The target is a DUF2200 domain-containing protein, possibly just one domain of it, and the binder is an antibody Fv.

Target sequence: MAFSKVYPLYIKKAERKNRTKEEVDQVIRWLTGYTQAGLEKQIKRECDFETFFAQAPAINPNVSLIKGVVCGVRVEEVEDPLMQRIRFLDKLIDELAKGKTMEKILRS

Starting Fv: VH: EVQLVQSGAEVKKPGESLKISCKGSGYIFDLSYIAWVRQMPGKGLEWMGMIYAGTFKTRYSPSFQGQVTISADKSITTAYLQWSSLKASDTAMYYCARRGSPEVPPEMYWGQGTLVTVSS VL: DIVMTQTPLSSPVTLGQPASISCRSSQSVNDSPDDTQLSWLQQRPGQPPRLLIYKGSNRASGVPDRFSGSGAGTDFTLKISRVEAEDVGVYYCMQLLQLPLTFGGGTKVEIK

The site combines helices and loops. The helices offer hydrophobic side chains such as Leu9, Met83 and Ile86 beside the charged Arg87, Asp90 and Asp94, while a loop contributes Gly68 through Arg74.

Nobody measured binding here: all structures and outcomes are computed predictions. Each step mutates the template, meaning the best design so far. Binder residues are marked VH or VL, unmarked residues are the target's, and numbering is sequential along each chain.

## Step 1: VH S101K + E103W

Q: In CDR-H3, VH Ser101 hydrogen-bonds to Asp90, while VH Glu103 makes a backbone hydrogen bond to Lys13 and sits near the like-charged Asp94. Is S101K + E103W good or bad for binding?

A: Bad, the prediction says. The variant has no reliable placement on the target, so contacts cannot explain why.

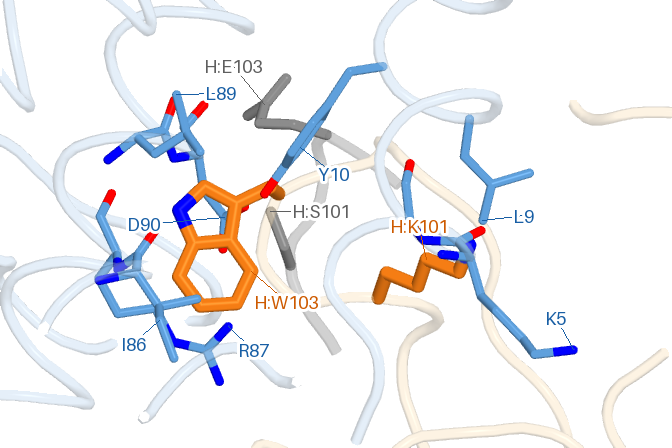
VH S101K + E103W overlaid on the template's pose near Leu9, Tyr10 and Asp90, with old side chains gray, new ones orange and target residues blue. Dashes in these pictures mark polar contacts in a single prediction; the text counts only contacts that most of the models share.

## Step 2: VH S101A + P102L

Q: VH Ser101 bonds to Asp90, and VH Pro102 only grazes Lys13. Would S101A + P102L bind more weakly than the template, or more strongly?

A: Much more strongly, by prediction, and it becomes the template. VH Ala101 makes a backbone hydrogen bond to Arg87, and VH Leu102 rests against Ile86 and Asp90. Elsewhere, packing around Cys71 grows while some hydrogen bonds disappear. Leucine plausibly covers helix surface that proline missed, though the credit belongs to the pair.

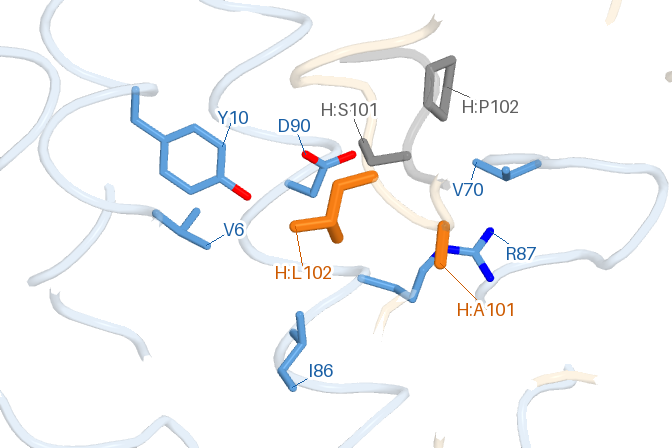
VH S101A + P102L near Ile86, Arg87 and Asp90, with the earlier binder overlaid on the variant's pose.

## Step 3: VH Y52V

Q: VH Tyr52, in CDR-H2, lies against Met83. Following Y52V, how does the binder compare with the template?

A: It is predicted to bind far worse. Valine scarcely reaches Met83, and VH Met50 loses Cys71. Removing a broad ring from methionine's flexible side chain may cost packing that nothing in this variant adequately replaces.

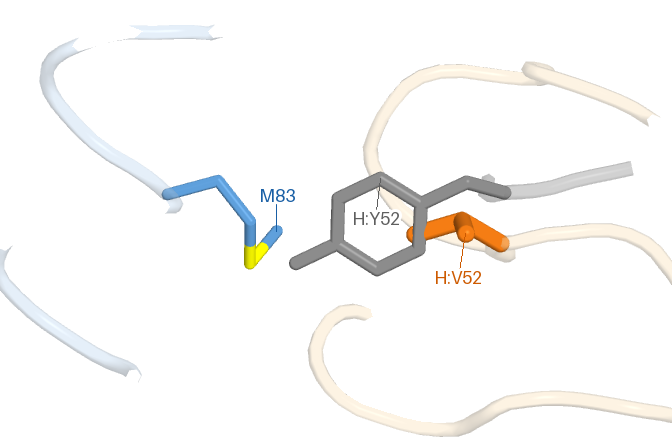
VH Y52V beside Met83.

## Step 4: VH A101W + VL K55Y

Q: The backbone of VH Ala101 bonds to Arg87, and VL Lys55 in CDR-L2 sits near the equally positive Lys98. Is A101W + K55Y positive, negative or null for affinity?

A: Negative, as modelled. VL Tyr55 contacts Lys98 and VH Trp101 reaches Lys13, Cys71 and Asp90, but the binder shifts, giving up contacts at Met1 and Asp80. Tryptophan may be too bulky for the previous arrangement.

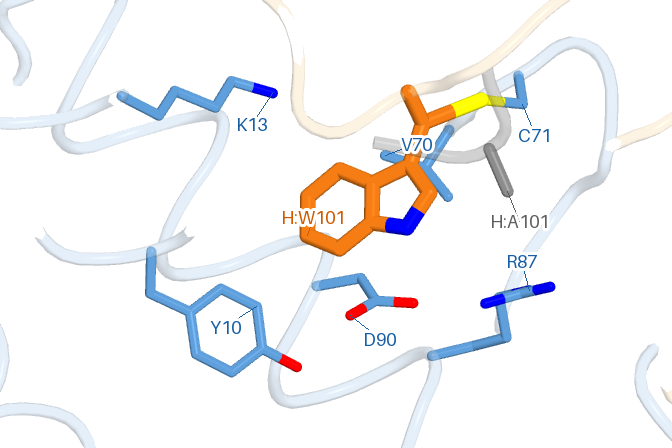
VH A101W near Lys13, Cys71 and Asp90, with the earlier binder overlaid on the variant's pose.

## Step 5: VH V104L

Q: VH Val104, in CDR-H3, touches Tyr10 and Lys13. Good or bad for binding: V104L?

A: Very good, in the prediction, and the mutation is carried forward. VH Leu104 lies against Leu9 and Tyr10. Its extra carbon probably gives a better fit to this hydrophobic stretch of helix.

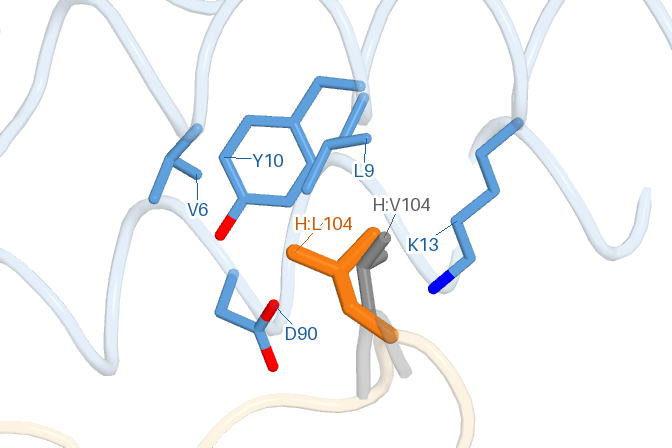
VH V104L beside Leu9, Tyr10 and Lys13.

## Step 6: VH D30Y + A101W

Q: VH Asp30, in CDR-H1, touches Met1, and VH Ala101 has its backbone bond to Arg87. Would D30Y + A101W bind more weakly or more strongly?

A: Much more weakly, the computation suggests, with no dependable pose to inspect. Tryptophan at VH 101 is again a suspect, but again it comes with a second mutation.

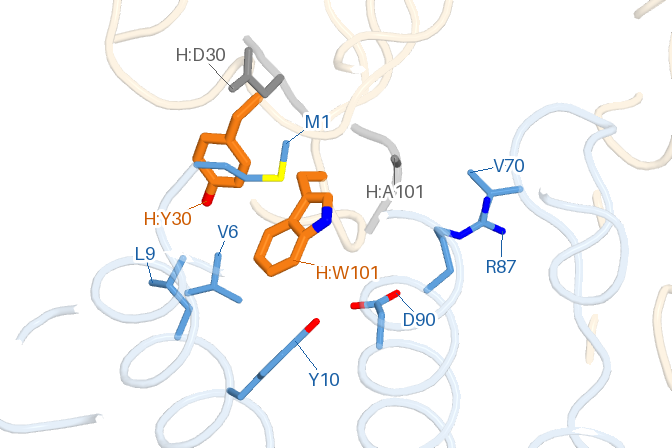
VH D30Y + A101W overlaid on the template's pose near Met1, Arg87 and Asp90.

## Step 7: VH T55R + R99H

Q: VH Thr55 in CDR-H2 contacts Asp80, and VH Arg99 in CDR-H3 lies along Val70 and Cys71. How does binding compare after T55R + R99H?

A: It is predicted to be worse. VH Arg55 adds a salt bridge to Asp80, while VH His99 keeps Cys71 but loses Val70. Reduced coverage of the target loop may outweigh the new charge pair.

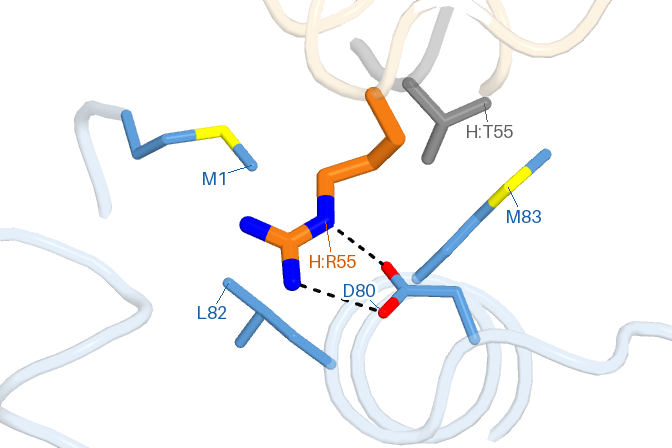
VH T55R near Asp80 and Met83.

## Step 8: VH L102W + VL Q98T

Q: VH Leu102 now contacts Val6 and Asp90, and VL Gln98 in CDR-L3 brushes Gly72. Does L102W + Q98T rate as positive, negative or null for affinity?

A: Strongly negative, as computed. No trustworthy pose emerges. Crowding by tryptophan against the helices is one possibility, although the VL mutation could also contribute.

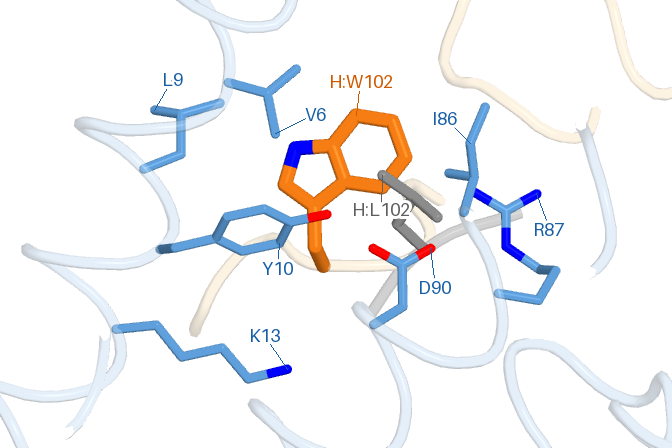
VH L102W among Val6, Tyr10, Ile86 and Asp90.

## Step 9: VH R99L

Q: VH Arg99 spans Val70 and Cys71. Is R99L alone good or bad for binding?

A: Very bad, by prediction. Leucine retains only Cys71. Nearby, VH Tyr33 loses Val70, VL Leu101 loses Cys71, and VH Ala101 loses its bond to Arg87. Arginine's long side chain seems to support a whole cluster of contacts around the target loop.

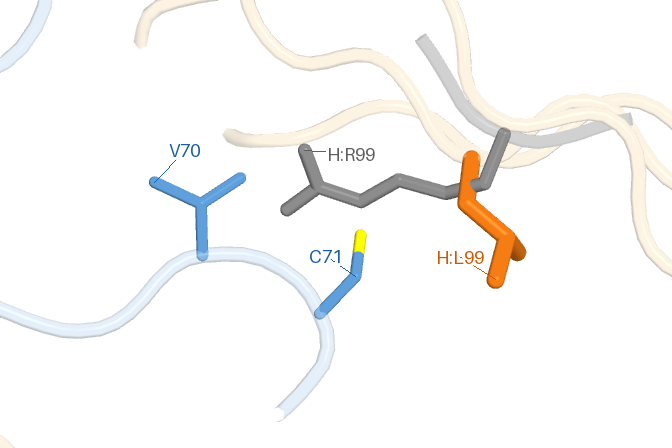
VH R99L beside Val70 and Cys71.

## Step 10: VH R59L + L102Y

Q: VH Arg59 in CDR-H2 just reaches Val73, and VH Leu102 sits against Val6 and Asp90. Would R59L + L102Y be a weaker or a stronger binder?

A: A far weaker one is predicted. Its placement is too uncertain to read contacts from, but the result fits the idea that a large ring suits VH 102 poorly.

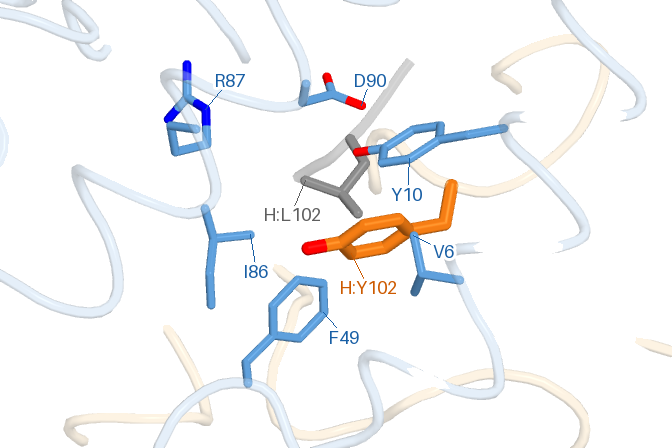
VH L102Y overlaid on the template's pose near Val6, Ile86 and Asp90.

## Step 11: VH R99L + L104V

Q: VH Arg99 covers Val70 and Cys71, and VH Leu104 covers Leu9 and Tyr10. Following R99L + L104V, how does the binder compare with the template?

A: It is expected to bind worse. VH Leu99 again loses Val70, while VH Val104 touches Leu9, Tyr10 and Lys13. The drop is milder than with R99L alone, even though valine was the poorer choice in step 5. The effects apparently do not add, and the contacts offer no clear reason.

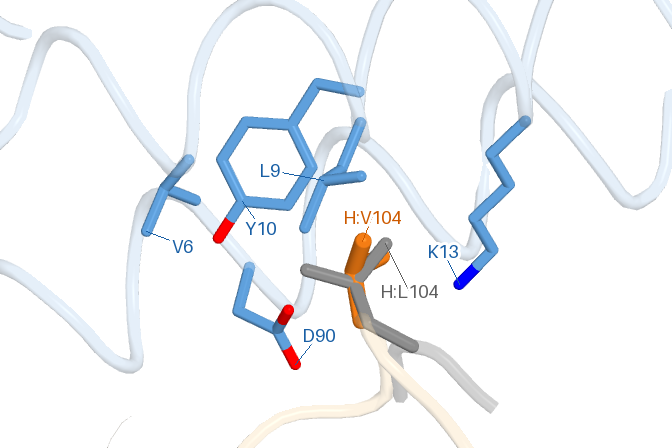
VH L104V beside Leu9, Tyr10 and Lys13.

## Step 12: VH D30L + L31Y

Q: In CDR-H1, VH Asp30 touches Met1, and VH Leu31 touches Met1 and Ile86. Is D30L + L31Y positive, negative or null for affinity?

A: Strongly negative, in the prediction. VH Tyr31 adds contacts with Val6 and Phe49 and hydrogen-bonds to Tyr10 and Asp90. However, VH Leu30 hardly meets Met1, VH Tyr33 loses Val70 and Val73, and VH Met50 loses Cys71. The gains on the helices appear to come at the expense of the target loop.

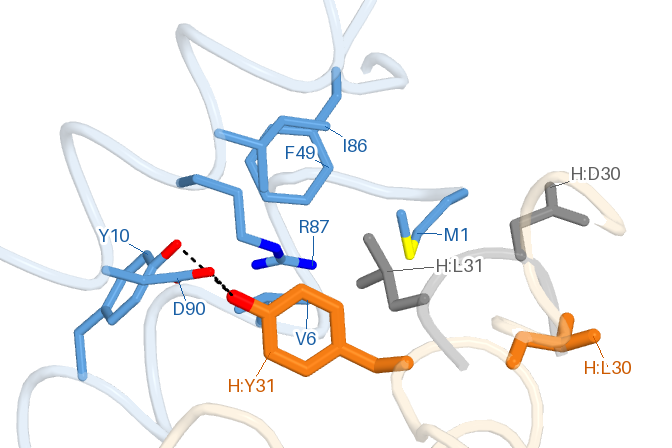
VH D30L + L31Y near Met1, Tyr10, Phe49 and Asp90.

## Step 13: VH D30V + L102R

Q: VH Asp30 rests on Met1, and VH Leu102 on Val6 and Asp90. Good or bad for binding: D30V + L102R?

A: Very bad, as modelled, and the complex has no convincing arrangement. Arginine could in principle pair with Asp90, but it would also bring charge near hydrophobic residues and Arg87. That explanation remains a guess.

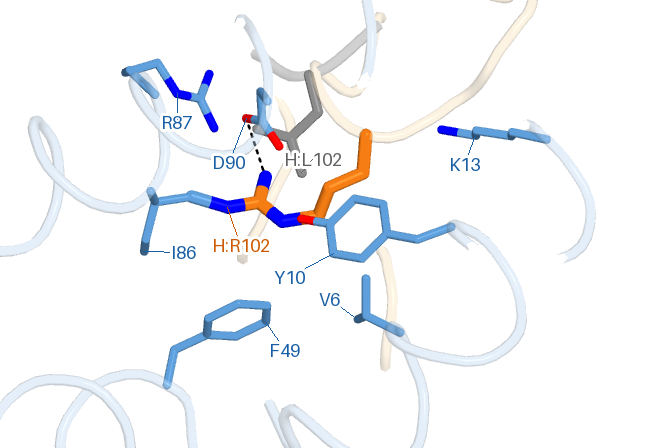
VH L102R among Val6, Ile86, Arg87 and Asp90.

## Step 14: VH L31A + VL L101Y

Q: VH Leu31 contacts Met1 and Ile86, and VL Leu101 in CDR-L3 contacts Cys71. Would L31A + L101Y weaken or strengthen binding?

A: It is predicted to weaken it greatly. VH Ala31 only skims Val6, and VL Tyr101 moves to Gly72, hydrogen-bonding to its backbone. The binder shifts, losing further contacts with Val70, Cys71 and Asp80. A gap at one position, extra bulk at the other, or both could be responsible.

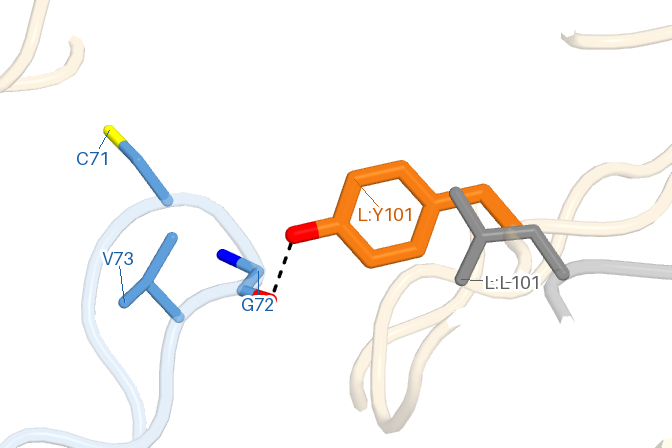
VL L101Y beside Cys71, Gly72 and Val73.

## Step 15: VH Y52D + P105F

Q: VH Tyr52 lies against Met83, while VH Pro105 in CDR-H3 has no consistent target contact. How does binding compare after Y52D + P105F?

A: It is predicted to be better, and both mutations join the template. VH Phe105 settles against Leu9. VH Asp52 makes little contact with Met83, but VH Thr55 now covers that residue, and VH Arg59 meets Val73. VH Lys57 loses its salt bridge to Glu79. Since removing the tyrosine hurt in step 3, the new phenylalanine packing is a plausible source of the gain, though neither mutation is tested alone.

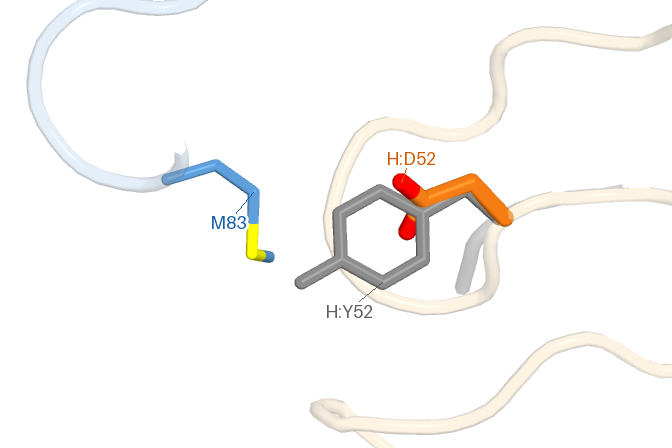
VH Y52D beside Met83.

## Step 16: VH A101R + VL D31N

Q: VH Ala101 bonds through its backbone to Arg87, and VL Asp31 in CDR-L1 touches Val69 and forms a salt bridge with Arg74. Is A101R + D31N positive, negative or null for affinity?

A: Negative, by prediction. VL Asn31 keeps Val69 but offers Arg74 only a hydrogen bond. VH Arg101 contacts Met83, and neither it nor VH Tyr33 now bonds to Arg87. Losing the charge pair and disturbing the bonds to Arg87 may both count.

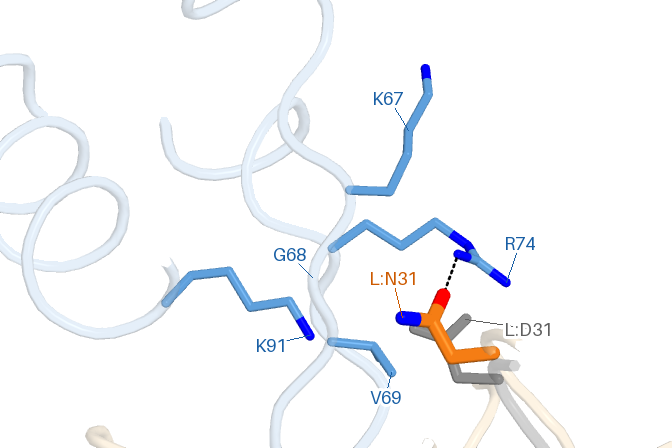
VL D31N near Val69 and Arg74.

## Step 17: VH T55R + VL D35Y

Q: VH Thr55 contacts Asp80 and Met83, and VL Asp35 in CDR-L1 lightly touches Val69 and Lys98. Is T55R + D35Y good or bad for binding?

A: Neither: predicted binding is about the same, so the template stays. VH Arg55 forms a salt bridge with Asp80, and VL Tyr35 lies along Lys91, Asp94 and Lys98, hydrogen-bonding to Asp94. Hydrogen bonds to Arg87 and Lys98 are lost elsewhere, perhaps cancelling those gains.

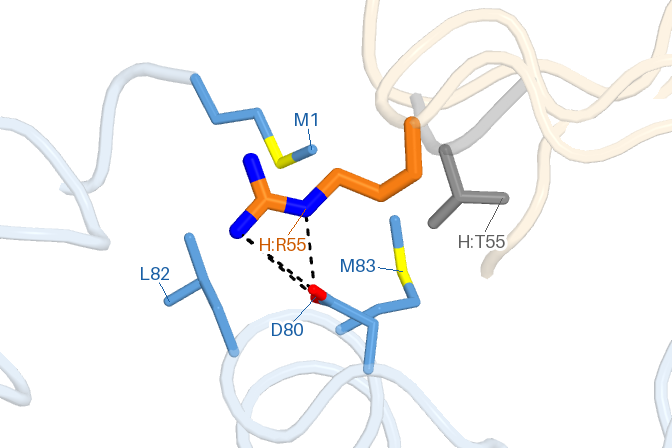
VH T55R beside Asp80, Leu82 and Met83.

## The resulting design

The best design comes from step 15 and carries VH Y52D + S101A + P102L + V104L + P105F. It is predicted to bind far better than the start, with a confidently modelled interface.

Final Fv: VH: EVQLVQSGAEVKKPGESLKISCKGSGYIFDLSYIAWVRQMPGKGLEWMGMIDAGTFKTRYSPSFQGQVTISADKSITTAYLQWSSLKASDTAMYYCARRGALELFPEMYWGQGTLVTVSS VL: DIVMTQTPLSSPVTLGQPASISCRSSQSVNDSPDDTQLSWLQQRPGQPPRLLIYKGSNRASGVPDRFSGSGAGTDFTLKISRVEAEDVGVYYCMQLLQLPLTFGGGTKVEIK

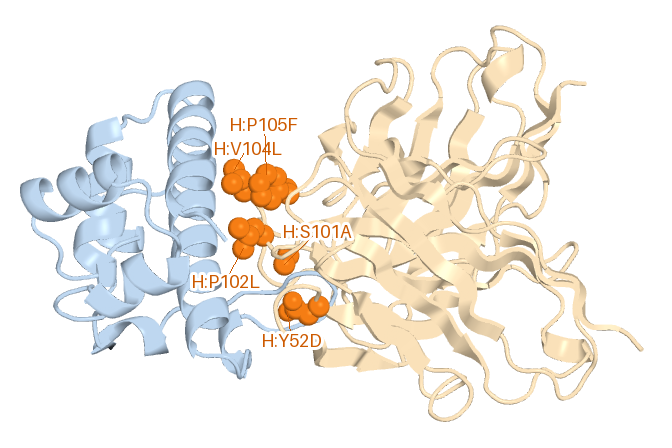
The whole final complex, with the target pale blue, the binder pale orange and side chains that differ from the start as orange spheres.

## What this target wants

On the helices, the predictions favor hydrophobic side chains from CDR-H3. The clearest case is VH Leu104 against Leu9 and Tyr10. VH Leu102 against Ile86 and VH Phe105 against Leu9 are also favored, each as part of a pair. VH 101 does best as a small alanine, with its backbone bonded to Arg87.

On the target loop, they favor keeping the cluster around Val70 and Cys71: the long VH Arg99, the aromatic VH Tyr33, and the hydrophobic VH Met50, VL Leu96 and VL Leu101. The best design also retains an acid at VL 31 opposite Arg74 and a leucine at VH 31 beside Met1 and Met83.

The predictions discourage shortening VH Arg99 or simply trimming VH Tyr52 to valine. Paired mutations also argue against large residues at VH 101, and against aromatic rings or arginine at VH 102. An added salt bridge or hydrogen bond is no assurance of better predicted binding, especially when packing on the target loop is lost along the way.